Side-chain changes in an antibody Fv modelled against a bacterial LuxR-type protein

The target was a bacterial HTH luxR-type domain-containing protein, possibly a single domain of it.

Target sequence: MDGQFDMWHLTPTEKEIALFLVKGFSTKEIAHLTDRSERTVRQHAIAVYGKAGLGGRAQLAAFFLEDLLSPTSGRT

Starting Fv, numbered sequentially along each chain: VH: QVQLVQSGAEVKKPGSSVKVSCKASGYTFTNFIINWVRQAPGQGLEWIGQINILYDNTNYNAKFQGRVTITVDKSTTTAYMELSSLRSEDTAVYFCAGPDVFDITQFNQYWGQGTTVTVSS VL: DIQMTQSPSSLSASVGDRVTITCKASQDIDDELAWYQQKPGKAPKFLIYYADNREWGVPDRFSGSGSGTDFTLTISSLQPEDFATYFCQQSEDTPYTFGQGTKLEIK

All structures and binding effects described here were inferred by computation, and none was observed experimentally.

The first variant carried VL Asp93→Glu, and its predicted outcome for engagement of the target was essentially no change. In CDR-L3, the aspartate had packed against target Gly56, Ala58 and Gln59 and hydrogen-bonded to Gln59 and the Gly56 backbone. The longer glutamate kept the Gln59 bond and reached the backbone of Arg57 and Ala58 instead, while VL Tyr96 lost its bond to target Gly55. Either carboxylate seemed able to find partners here, and the starting design was retained.

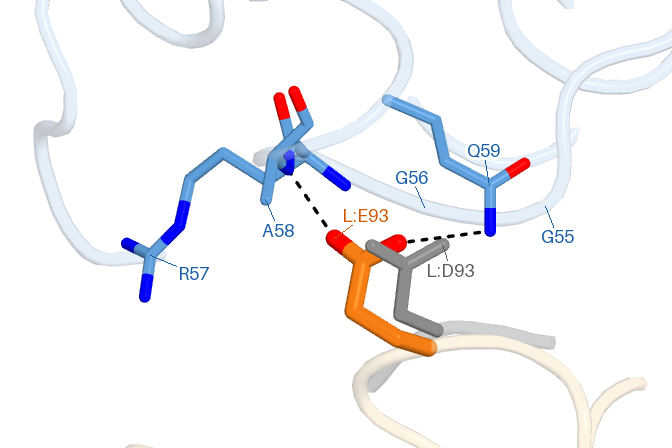
VL Asp93→Glu beside target Gly55 to Gln59, with the old side chain in gray, the new one in orange and target residues in blue. Throughout, dashed lines are the polar contacts of just the one model drawn; the discussion ignores those that don't recur across predictions.

With VH Tyr55→Phe + VL Asp93→Glu engineered into the binder, the target was predicted to find it a looser partner. The CDR-H2 tyrosine had rested on target Gly50 and Lys51, and phenylalanine kept both contacts while adding Ala47. The glutamate again bonded to the target backbone. Since it had been neutral alone, suspicion fell on the missing tyrosine hydroxyl, although no hydrogen bond from that group was identified to explain the loss.

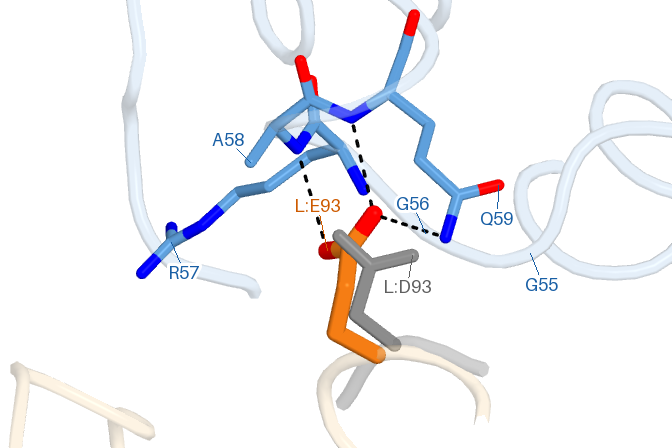
VL Asp93→Glu, one change of this pair, with target Gly55 to Gln59.

Introducing VH Tyr55→Asn + VL Tyr50→Lys sharply lowered the predicted affinity. The tyrosines had lain against target Gly50 and Lys51 and against target Arg42, respectively, and without them the complex could not be modelled reliably. Asparagine offers little packing surface, and lysine could be repelled by the arginine, but their effects could not be separated.

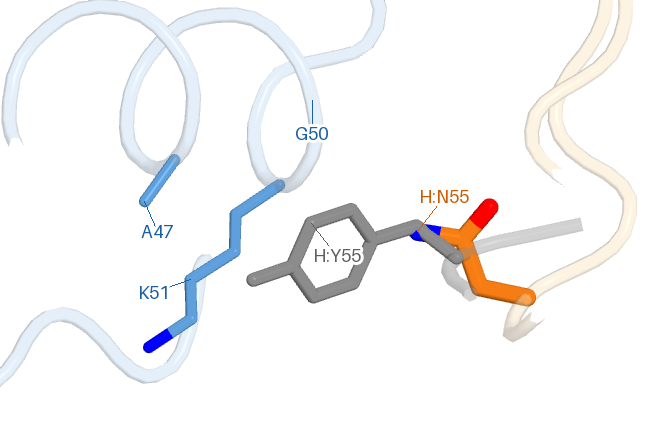
VH Tyr55→Asn, superimposed on the earlier design's pose, with target Ala47, Gly50 and Lys51.

The computed outcome of VL Glu92→Tyr was a loss of engagement. This CDR-L3 glutamate had both packed against target Arg57 and formed a salt bridge with it. Tyrosine preserved only the packing, and neighbouring VL Asp93 no longer packed on target Gly56. The charge pairing therefore appeared to supply something that an aromatic ring could not.

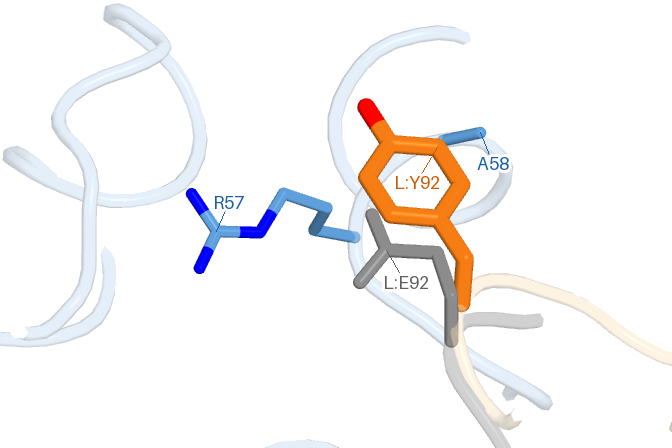
VL Glu92→Tyr with target Arg57 and Ala58.

VH Tyr55→Ser was expected to give the target a far looser partner. No dependable binding arrangement emerged, so this change alone was enough to unsettle the modelled complex. A glycine in a helix, such as target Gly50, leaves a flat patch that a ring can cover, and serine was probably too small to do so.

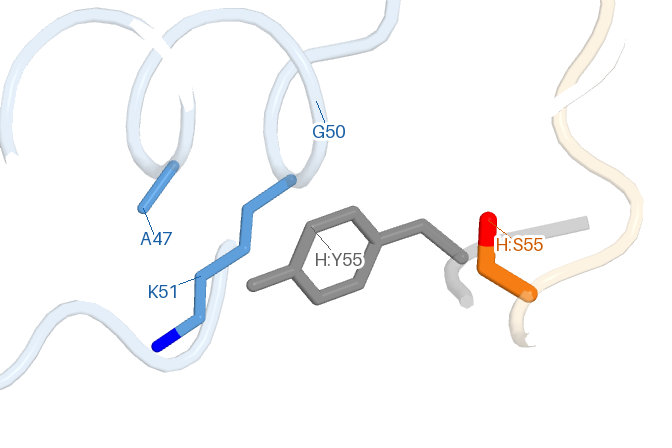
VH Tyr55→Ser, overlaid on the earlier design's pose, with target Ala47, Gly50 and Lys51.

Introducing VL Asp30→Tyr + VL Thr94→Asn reduced the modelled affinity. In CDR-L1, the aspartate had hydrogen-bonded to the backbone of target Thr27, whereas tyrosine merely packed against Ser26 and Arg57. In CDR-L3, the threonine had bonded to target Gly55 and Gln59, whereas asparagine only grazed Gln59. The binder shifted and picked up contacts with target Lys28 and Ile46, which apparently did not make up for the polar bonds lost from both loops.

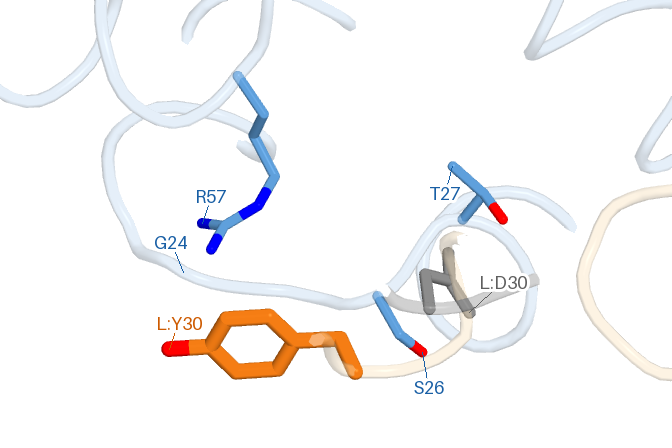
VL Asp30→Tyr with target Gly24, Ser26, Thr27 and Arg57.

For VH Ile104→Val, the predicted outcome was no appreciable change. The CDR-H3 isoleucine had only brushed target Ile46, and the smaller valine settled against target Gln43. One modest contact seemed to have replaced another, and the starting design remained the best design so far.

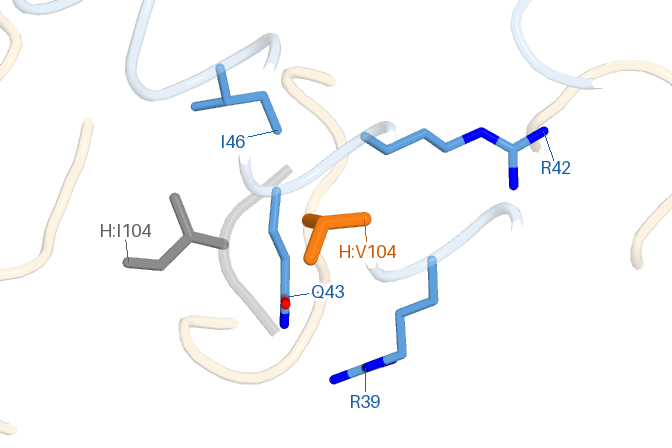
VH Ile104→Val with target Arg39, Arg42, Gln43 and Ile46.

Given VH Phe102→Lys + VH Gln106→Thr, the binder was predicted to be a tighter partner for the target. Both positions lay in CDR-H3. The lysine, like the phenylalanine before it, scarcely reached target Arg39, and the threonine did not maintain the glutamine's packing on target Ile46. VL Tyr96 also lost its bond to target Gly55. These contacts did not account for the gain, and neither change could be credited alone. Both were carried forward in the new best design so far.

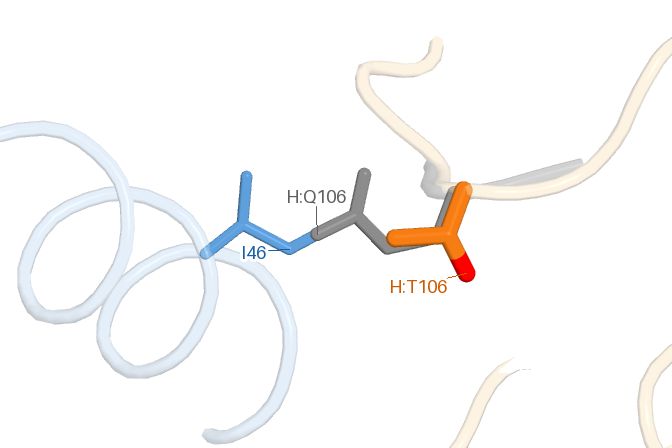
VH Gln106→Thr with target Ile46.

Introducing VL Asp30→Asn into that design lowered its computed affinity. The aspartate had been hydrogen-bonded to both the backbone and the side chain of target Thr27, while asparagine kept only the packing on Ser26. Nearby, VL Asp28 lost a salt bridge with target Arg57, although VL Tyr96 regained its bond to target Gly55. Because the two side chains are almost the same size, the result suggested a need for the carboxylate, a stronger hydrogen-bond acceptor than the amide.

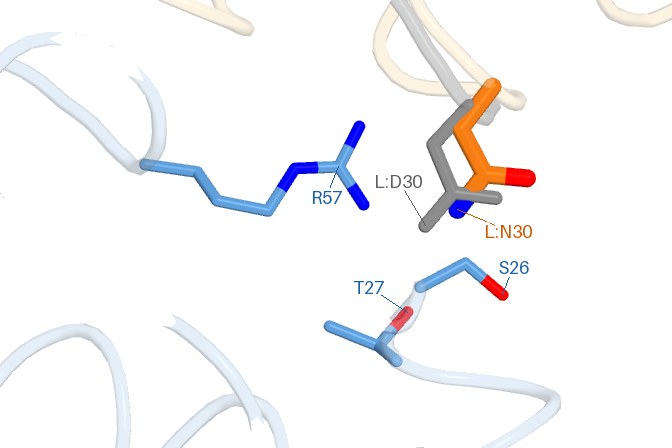
VL Asp30→Asn with target Ser26, Thr27 and Arg57.

The modelled outcome of VH Val101→Pro for engagement of the target was an improvement. Neither residue made lasting contact with the target, but further along CDR-H3 the backbone of VH Ile104 gained a hydrogen bond to target Gln43. Proline restricts backbone motion and may have held the loop in a shape suited to that bond. The change was kept, and this variant became the best design so far.

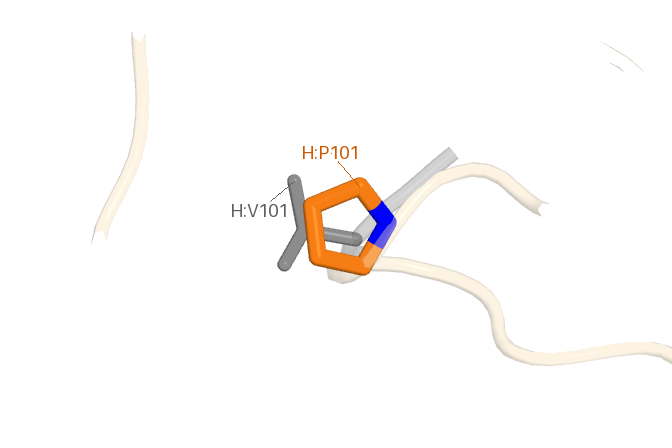
VH Val101→Pro, with no target residue near enough to be drawn.

With VL Asp31→Trp + VL Asp93→Thr, the target was predicted to find the binder a much looser partner. VL Asp31 in CDR-L1 had formed a salt bridge with target Arg42, despite lying near the like-charged Glu38, and tryptophan packed on Ser26 and Lys28 instead. The threonine kept a bond to target Gln59 but none of the aspartate's bonds to the backbone of Gly56, Ala58 and Gln59. The binder moved, and CDR-H3 lost its contacts with target Gln43 and Ile46. Removal of either carboxylate could have contributed.

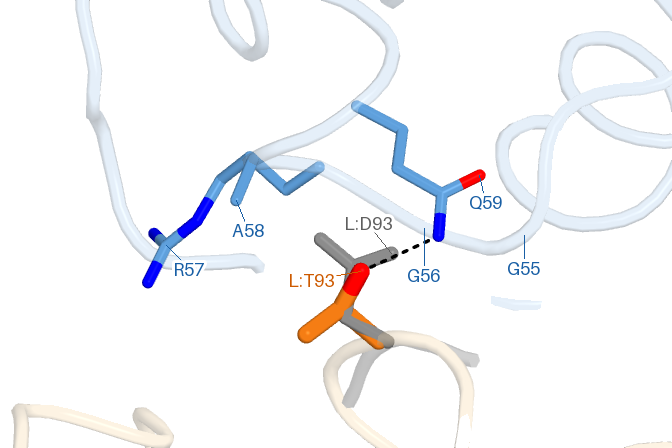
VL Asp93→Thr with target Gly55 to Gln59.

Introducing VH Asn59→Tyr + VL Tyr50→Val left the expected affinity about where it was. The CDR-H2 asparagine had hardly met target Gly53, Leu54 and Gly55, whereas tyrosine packed along them and bonded to the Leu54 backbone. In CDR-L2, valine still packed on target Arg42, which gained a salt bridge from VL Glu32. The added contacts brought no net benefit, perhaps because the two changes offset each other, and neither was kept.

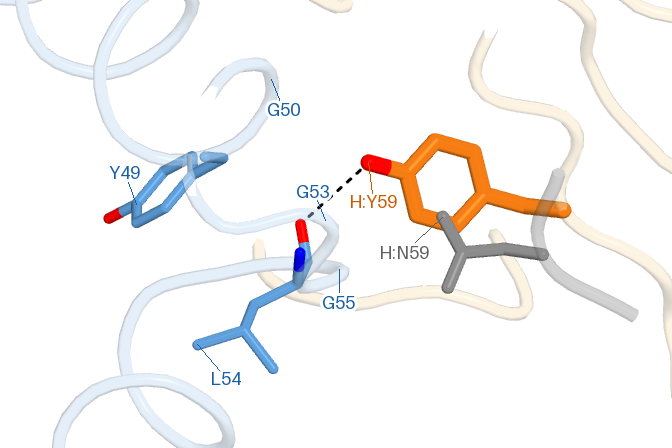
VH Asn59→Tyr with target Tyr49, Gly50, Gly53, Leu54 and Gly55.

The predicted outcome of VH Tyr55→Lys + VH Asp103→His was a large loss. The tyrosine had covered target Ala47, Gly50 and Lys51, and the CDR-H3 aspartate had formed a salt bridge with target Arg39. The variant could not be placed on the target with any confidence. Lysine would bring positive charge near target Lys51, and histidine could not replace the acid, so both changes were plausible causes.

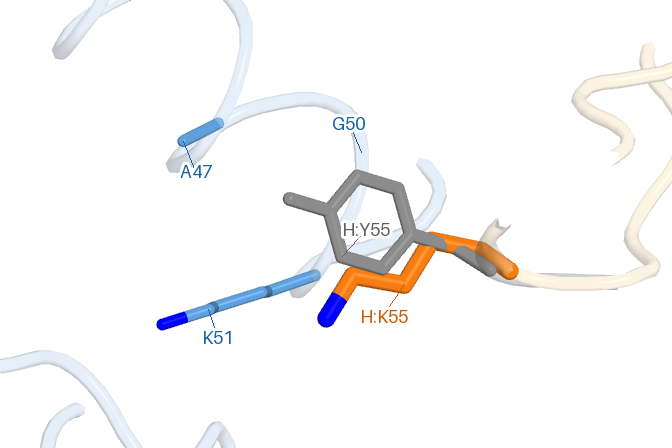
VH Tyr55→Lys, laid over the earlier design's pose, with target Ala47, Gly50 and Lys51.

VL Asp93→Leu was computed to make the binder a far looser partner. Leucine packed against target Ala58 and Gln59, but its side chain could make none of the aspartate's hydrogen bonds. VL Asp28 and VL Glu92 also lost contacts with target Arg57, and VL Asp30 lost a bond to target Thr27. Backbone amides at the start of a helix, as around target Arg57, commonly favour an acidic partner, which would explain why glutamate was tolerated and leucine was not.

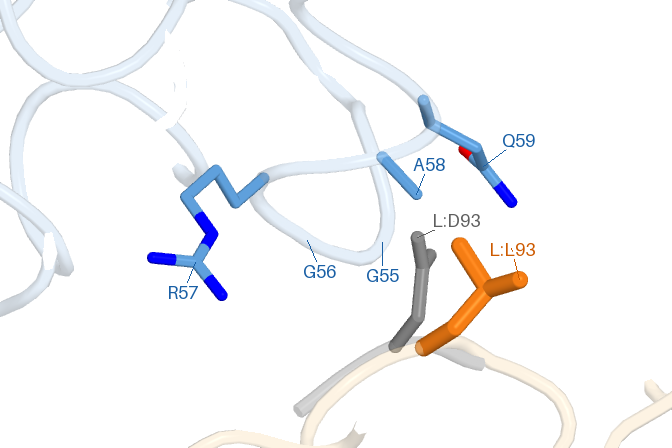
VL Asp93→Leu with target Gly55 to Gln59.

Introducing VL Tyr50→Trp decreased the predicted affinity. Both rings packed against target Arg42, so the contacts offered no clear explanation. The bulkier indole may have fitted less well, in keeping with the earlier tolerance of valine, although valine had been tried only alongside another change.

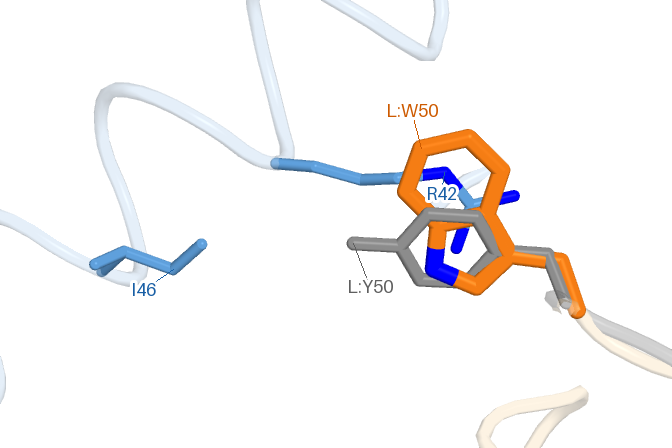
VL Tyr50→Trp with target Arg42 and Ile46.

For VL Asp31→Phe + VL Asp93→His, the computed outcome was a large loss of engagement. Phenylalanine gave up the salt bridge with target Arg42 and packed on Lys28, while histidine packed on target Ala58 without any of the former hydrogen bonds. The binder shifted, and VH Ile104 lost its bond to target Gln43. As before, removing both acids appeared to dislodge the Fv, with the share of each unresolved.

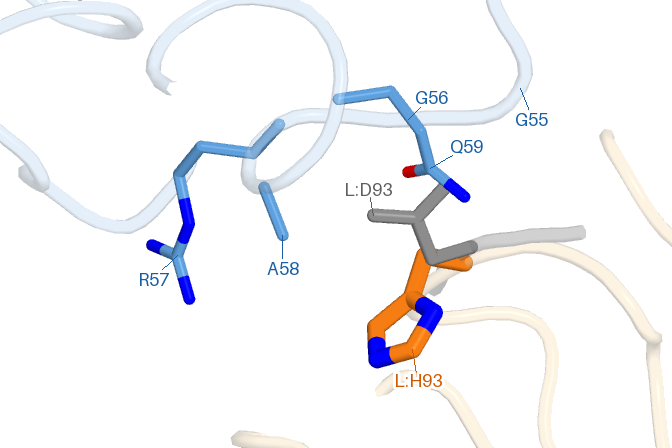
VL Asp93→His with target Gly55 to Gln59.

When VL Asp93→Glu was engineered into the best design so far, the target was predicted to find it an essentially unchanged partner. Glutamate exchanged the bond to the target Gly56 backbone for one to Arg57 and kept those to Ala58 and Gln59. This again suggested that the carboxylate mattered more than the length of the side chain, and the aspartate was retained.

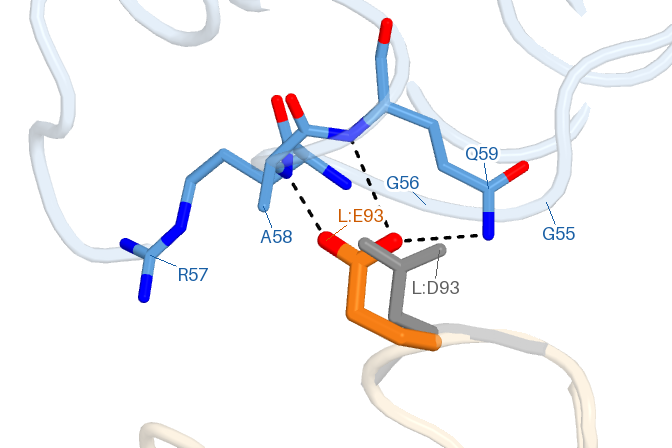
VL Asp93→Glu in the design containing VH Pro101, with target Gly55 to Gln59.

The best design overall carried VH Val101→Pro + VH Phe102→Lys + VH Gln106→Thr, all in CDR-H3. It was predicted to bind far better than the starting design, although its interface was modelled with only moderate confidence. In this complex, VH Thr106 did pack against target Ile46.

Final Fv: VH: QVQLVQSGAEVKKPGSSVKVSCKASGYTFTNFIINWVRQAPGQGLEWIGQINILYDNTNYNAKFQGRVTITVDKSTTTAYMELSSLRSEDTAVYFCAGPDPKDITTFNQYWGQGTTVTVSS VL: DIQMTQSPSSLSASVGDRVTITCKASQDIDDELAWYQQKPGKAPKFLIYYADNREWGVPDRFSGSGSGTDFTLTISSLQPEDFATYFCQQSEDTPYTFGQGTKLEIK

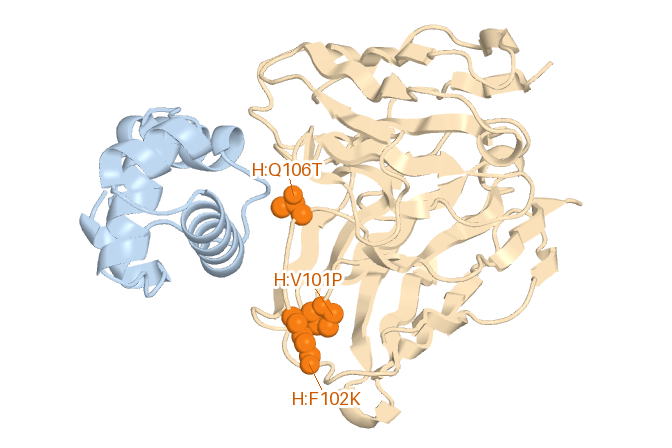
The whole final complex, with the target in pale blue, the binder in pale orange and the side chains that differ from the start as orange spheres.

Taken together, the predictions favoured a binder that met this target with several acidic side chains and a well-placed tyrosine. They called for Asp or Glu at VL 93 against the target backbone from Gly56 to Gln59, Glu at VL 92 against target Arg57, Asp at VL 30 against target Thr27, and Tyr at VH 55 over target Ala47, Gly50 and Lys51. They also supported keeping VL Asp31 at target Arg42, VH Asp103 at target Arg39 and VL Thr94 at target Gly55 and Gln59, though these were altered only in pairs. In CDR-H3 they favoured VH Pro101, probably for loop shape, along with the combination of VH Lys102 and VH Thr106. They argued against replacing the interface acids with neutral or hydrophobic residues, putting a small or basic side chain at VH 55, and enlarging the ring at VL 50.